The binder covered a patch of helices and loops on its target, a DUF7673 domain-containing protein from Acinetobacter, where acidic and basic side chains lay among aromatic ones. All structures and outcomes described here were computed, and none was confirmed by experiment.

The target sequence: MFQRLNQEESFKQDAQAKGVPILKRLVEVAKSDTGQSLVVRKFLLGCYDGQRFPFDLTDFRQLDLNLFQDCMAILAMDRSPTREVHEYLDGPEYKGLVNGGALFEQWAKTVKNFSSTD

The starting design, a 78-residue minibinder: DEELRREFERLVRLVREDPEFYRFVLRKLARRFMSFFGVTSVEEMIEKLREDPEARRRFVRSLRGHAEYYEERRRRRQ

The first variant was R27L/L63M. In the binder's second helix, R27 hydrogen-bonded to target Q51, while L63, in the fourth helix, grazed target H86. The pair scored below the starting design and could not be placed reliably on the target. Leucine cannot make arginine's side-chain hydrogen bond, but either substitution could have been responsible.

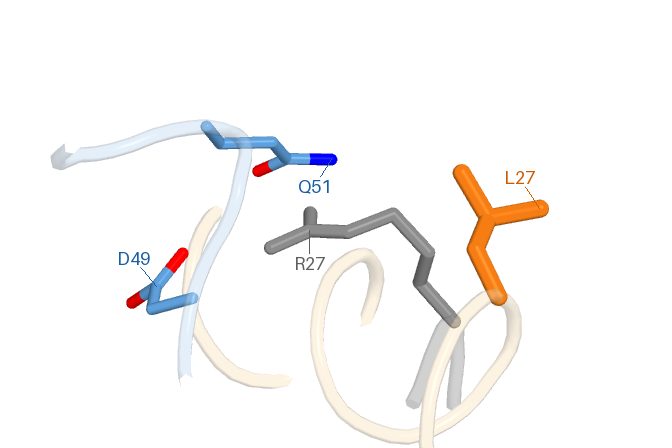
R27L beside target D49 and Q51, with the old side chain in gray, the new one in orange and target residues in blue. Only one of the repeated predictions is pictured each time, with dashes for its possible hydrogen bonds; only those that persist from model to model count as bonds in the text.

S62N altered a fourth-helix serine that hydrogen-bonded to target E87 and, through its backbone, to target H86. This was expected to hurt badly, and the binding mode became uncertain. Asparagine is also polar, so its greater size or different geometry may have been the difficulty.

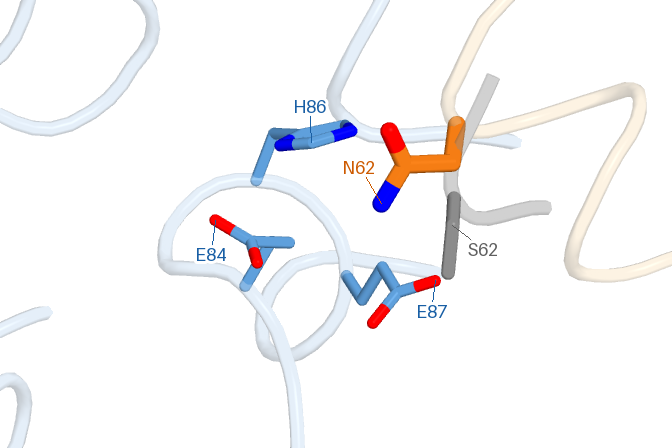
S62N with target E84, H86 and E87.

L29V shortened a second-helix side chain that rested against target E84. It scored far above the starting design and became the running best. Valine only brushed E84, while binder R64 gained a backbone hydrogen bond to target H86 and binder S62 lost its bond to target E87. The smaller side chain may have let the binder settle differently, although these contacts hardly explain so large a gain.

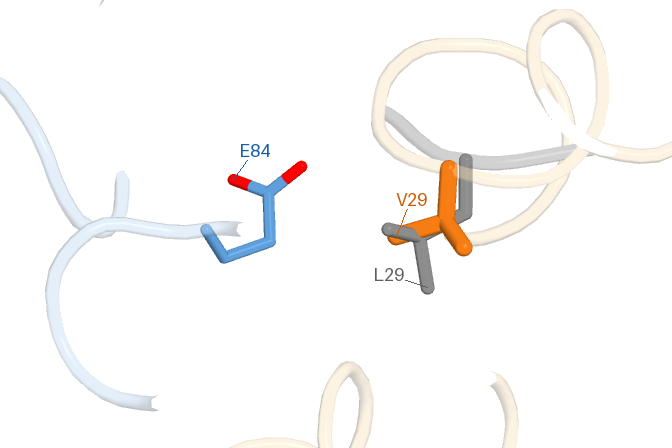
L29V next to target E84.

F24H replaced a second-helix phenylalanine that made only glancing contact with target D49. The variant scored far below the running best, with no dependable placement. So faint an original contact did not account for the drop.

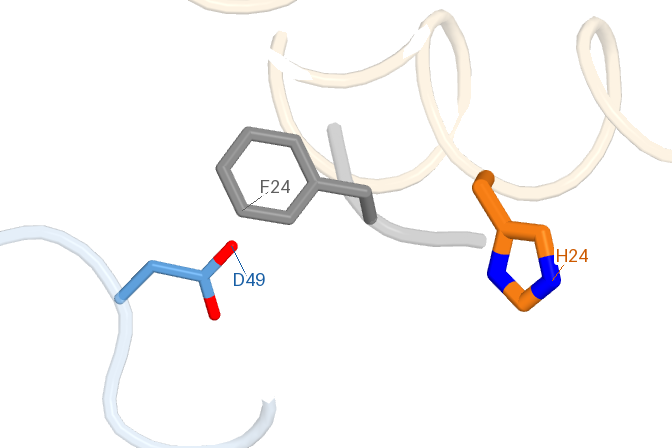
F24H near target D49, overlaid on the earlier design's pose.

R58W/R61H changed two fourth-helix arginines. R58 formed a salt bridge with target E87 while lying against the like-charged target R83. R61 bridged to target D90, touched target E87 and bonded through its backbone to target H86. Together the substitutions were expected to hurt greatly, and the complex was poorly defined. Removing two positive charges opposite acidic residues was a plausible cause.

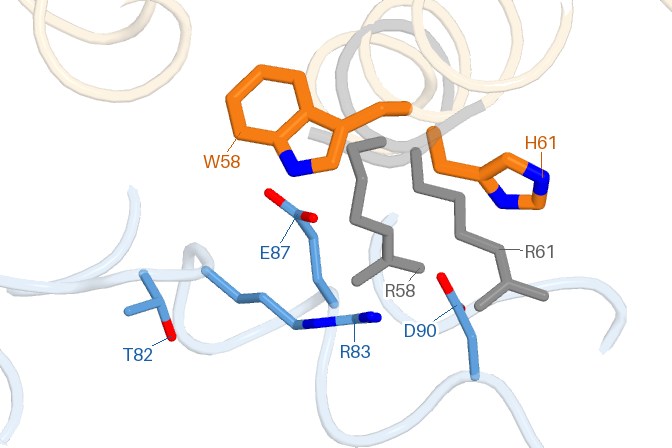
R58W/R61H with target T82, R83, E87 and D90.

In R27Y/Y69W, the arginine bonded to target Q51 was replaced along with a fifth-helix tyrosine that leaned on target R52 and hydrogen-bonded to target S115. The result scored well below the running best and had no trustworthy orientation. The bulky rings may have suited these polar partners poorly, but their effects could not be separated.

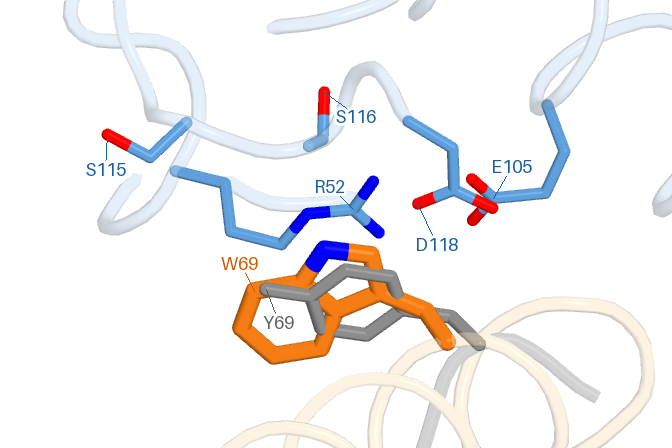
Y69W with target R52, E105, S115 and D118.

R61L/S62I put hydrophobic side chains at the two positions whose backbones bonded to target H86, one of which also bridged to target D90. It was expected to hurt severely, and no reliable complex emerged. Neither new side chain could pair with the nearby carboxylates, which may explain the loss.

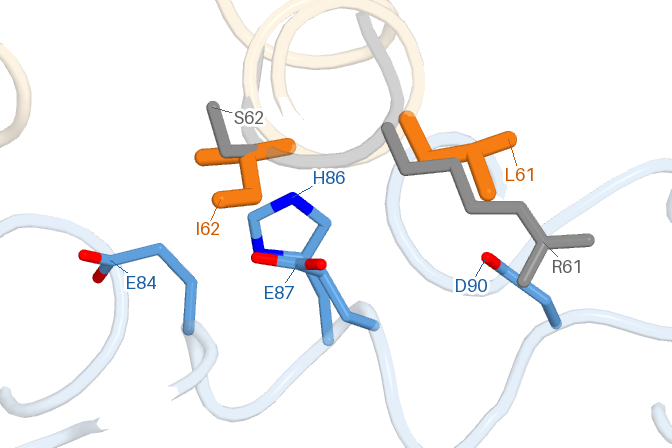
R61L/S62I near target E84, H86, E87 and D90, overlaid on the earlier pose.

R32P/R73E removed a second-helix arginine that touched target P81 and bridged to target E84, and a fifth-helix arginine bonded to target T117. This variant scored far below the running best, its position unresolved. Proline lacks the amide hydrogen needed within a helix, so distortion was a likely contributor, alongside the lost salt bridge and the charge reversal.

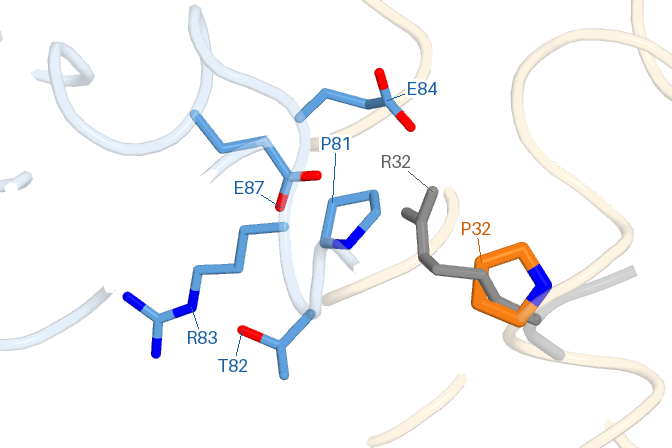
R32P near target P81, R83 and E84, overlaid on the earlier pose.

R61E/S62L returned to the pair bonded to target H86, beside target E87 and D90. Heavy damage to the interface was expected, and again the binder found no convincing position. Glutamate could have repelled those acidic residues, and leucine could have crowded the serine's site.

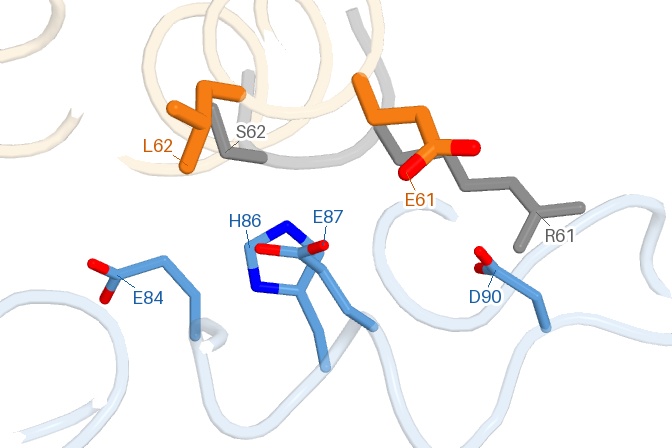
R61E/S62L near target H86, E87 and D90, overlaid on the earlier pose.

R27N/R32S shortened the arginines that engaged target Q51 and E84, respectively. It scored below the running best. N27 made no lasting contact, whereas S32 lay against target P81, T82 and R83 and hydrogen-bonded to E84. Despite a few new contacts elsewhere, binder R61 lost its hold on target H86, E87 and D90, suggesting that polar contacts had not made up for the missing salt bridges.

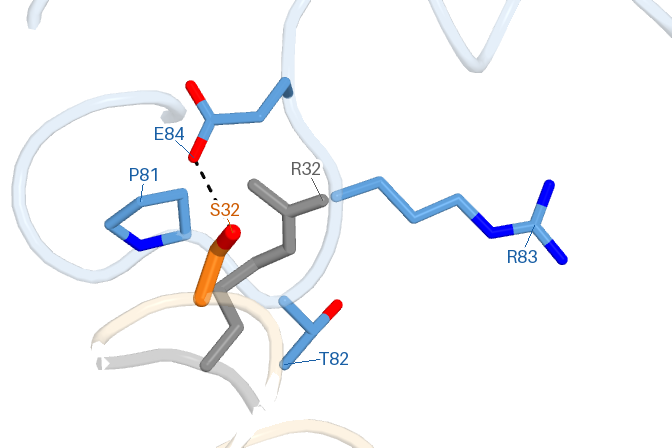
R32S with target P81, T82, R83 and E84, the old binder overlaid on the new pose.

K28R exchanged a second-helix lysine that hydrogen-bonded to the backbone of target C47 and both touched and bridged to target E84. The variant scored far below the running best. Arginine kept the bond and the bridge and added a bond to the backbone of target Y48, but no longer lay snugly against E84. Elsewhere, binder S62 regained target E87 and binder Y69 lost target S115. These small exchanges left the size of the drop unexplained.

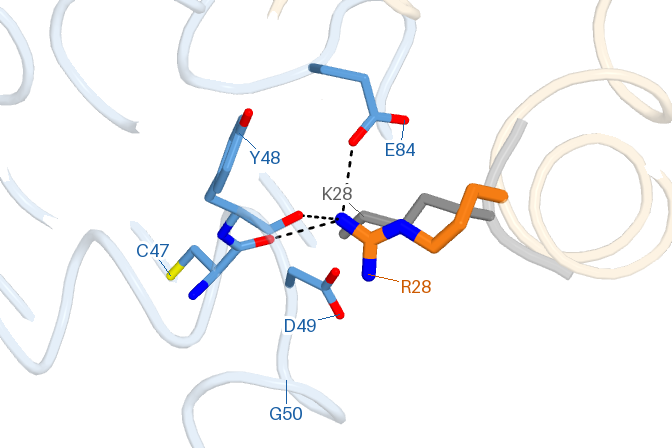
K28R with target C47, Y48 and E84.

R76E reversed the charge of a fifth-helix residue that formed a salt bridge with target D118. It was expected to hurt. E76 had no persistent partner, and binder Y69 lost its bond to target S115, probably because an acidic side chain could not hold the target's acidic end nearby.

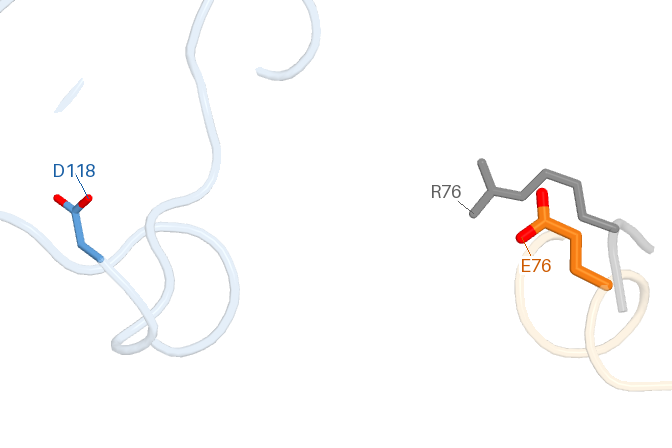
R76E and target D118.

Y69S removed the ring that lay against target R52 and bonded to target S115. This scored below the running best. Serine hydrogen-bonded to target R52 and E105, but binder R73 now sat against R52. Trading an aromatic neighbor of that arginine for a second positive charge may have outweighed the new bonds.

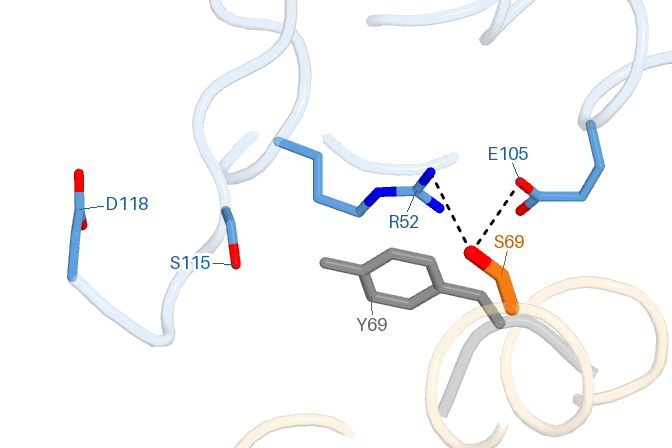
Y69S with target R52, E105 and S115.

S62R lengthened the serine whose backbone bonded to target H86. It was expected to hurt considerably. Arginine kept that bond, reached the backbone of target T82 and bridged to target E87, but the binder shifted, and its K28 lost the bond to target C47 and the bridge to target E84. As every replacement tried at 62 was larger than serine, limited room was a reasonable inference.

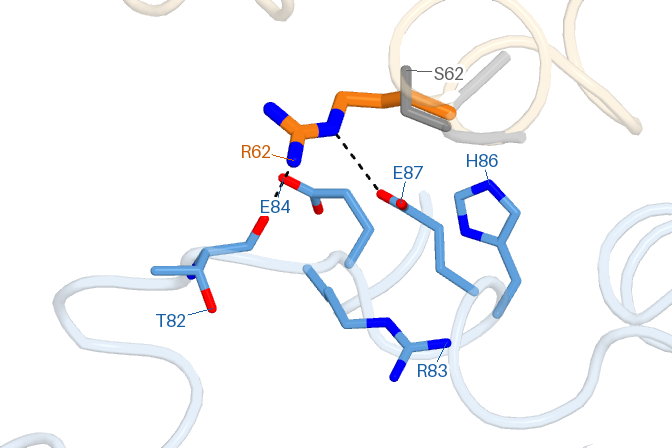
S62R with target T82, E84, H86 and E87.

R58H/R64K altered the arginine bridging to target E87 and a loop arginine that touched target N99 and bonded through its backbone to target H86. The pair scored far below the running best, with no credible docking arrangement. Mostly uncharged histidine would be a weak partner for E87, though lysine's share of the effect was unknown.

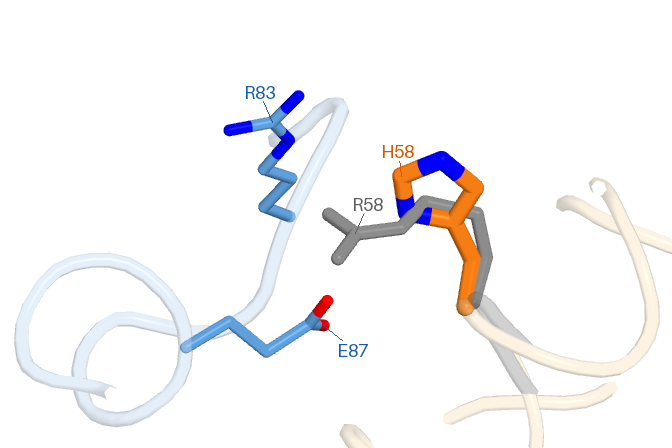
R58H near target R83 and E87, overlaid on the earlier pose.

S62N/R76K combined changes at the serine bonded to target H86 and the arginine paired with target D118. It was expected to hurt badly, and the placement was unreliable. Lysine preserved the charge, and S62N alone had done similar damage to the starting design, making asparagine the likelier cause.

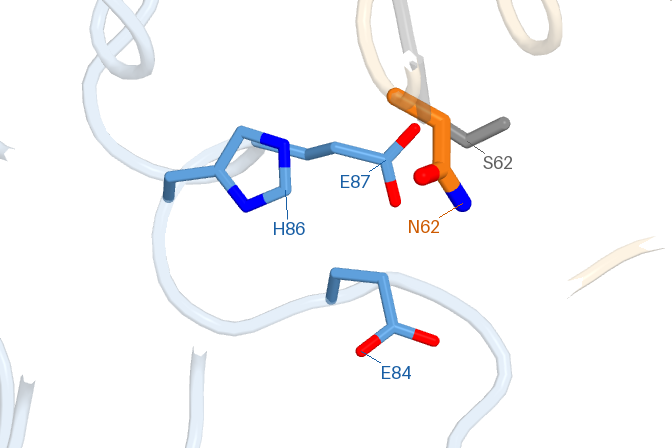
S62N beside target E84, H86 and E87.

R58L changed only the arginine lying between target R83 and E87. It scored far below the running best and left the complex ill-defined. Together with the tryptophan and histidine variants, this suggested that the bridge to E87 was worth more than relief from repulsion by R83.

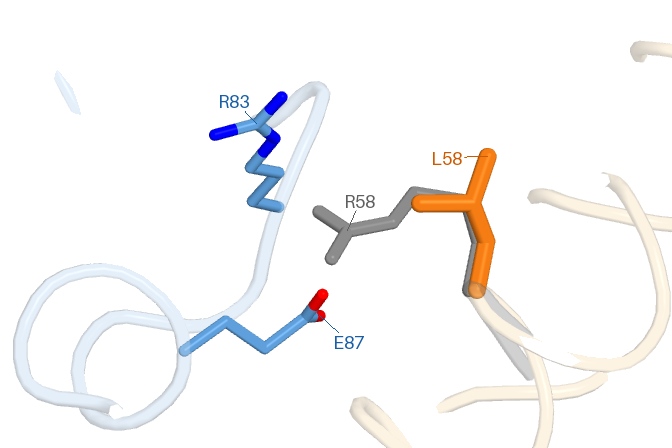
R58L near target R83 and E87, overlaid on the earlier pose.

G65P/H66N changed the start of the fifth helix. G65 skimmed target Y48, G101 and E105, and H66 touched Y48 and bonded to it through its backbone. The pair scored above the running best and replaced it. P65 nestled against target Y48, H86 and G101, while N66 stayed against Y48 without the backbone bond. Binder E20 gained a backbone bond to target Q51 as binder R27 let go of it. Proline suits the start of a helix and may have added both rigidity and contact surface, though neither substitution was tested alone.

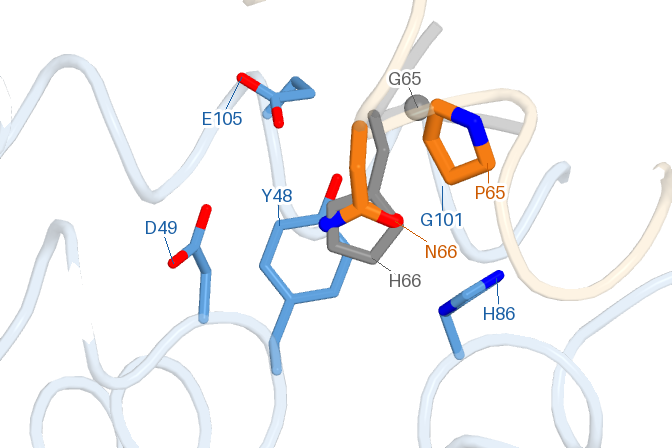
G65P/H66N with target Y48, H86, G101 and E105.

F24H/S35R changed two second-helix residues: F24, now resting against target D49, and S35, which had no stable target contact. The combination was expected to help and was kept. H24 added a hydrogen bond to D49, R35 found no regular partner, and E3 and E7 in the binder's first helix reached target K95, with E7 forming a salt bridge. Since F24H alone had scored far lower earlier, its effect probably depended on S35R, on G65P/H66N, or on both.

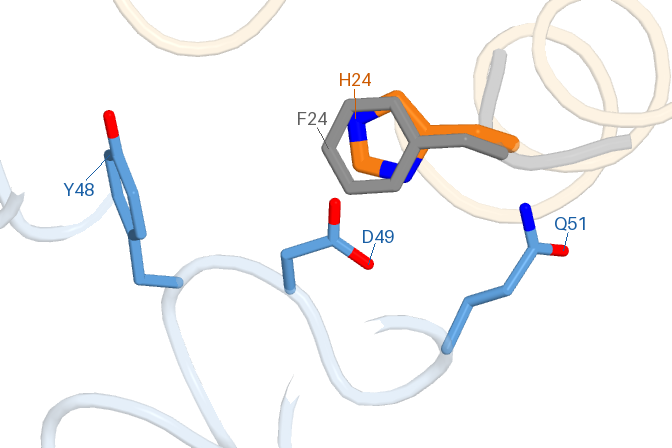
F24H with target Y48, D49 and Q51.

This variant was the overall best. Carrying F24H/L29V/S35R/G65P/H66N, it scored far above the starting design and had a confidently predicted interface.

The final sequence: DEELRREFERLVRLVREDPEFYRHVLRKVARRFMRFFGVTSVEEMIEKLREDPEARRRFVRSLRPNAEYYEERRRRRQ

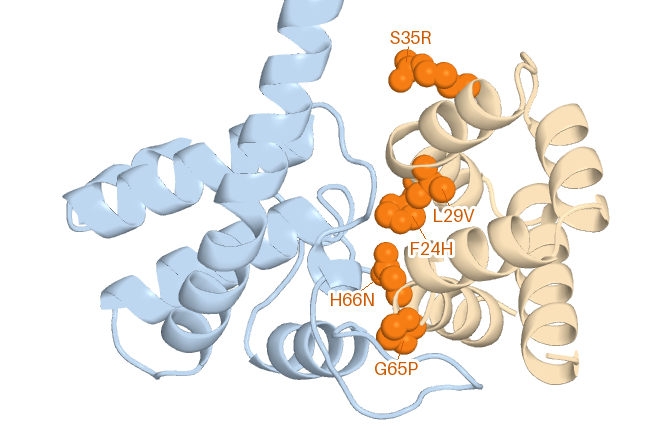
The final complex, with the target in pale blue, the binder in pale orange and side chains that differ from the start as orange spheres.

For this target, the predictions favored positive binder residues facing the acidic loop and helix: lysine at 28 and arginine at 32 for target E84, with arginine at 61 and a small serine at 62 beside target H86 and E87. Arginines at 58 and 76 were preferred when tested, although neither was among the final contacts. Around target Y48, D49 and R52, they favored proline with asparagine at 65 and 66, tyrosine at 69 and, in that setting, histidine at 24. Valine was preferred to leucine at 29. In the final model, binder E7 and E68 also paired with target K95, while binder L4 and V60 covered target L97, though these positions were never varied. The predictions argued against enlarging 62, exchanging K28 for arginine, and removing or reversing positive charges opposite the target's carboxylates, even when the replacement made new contacts of its own.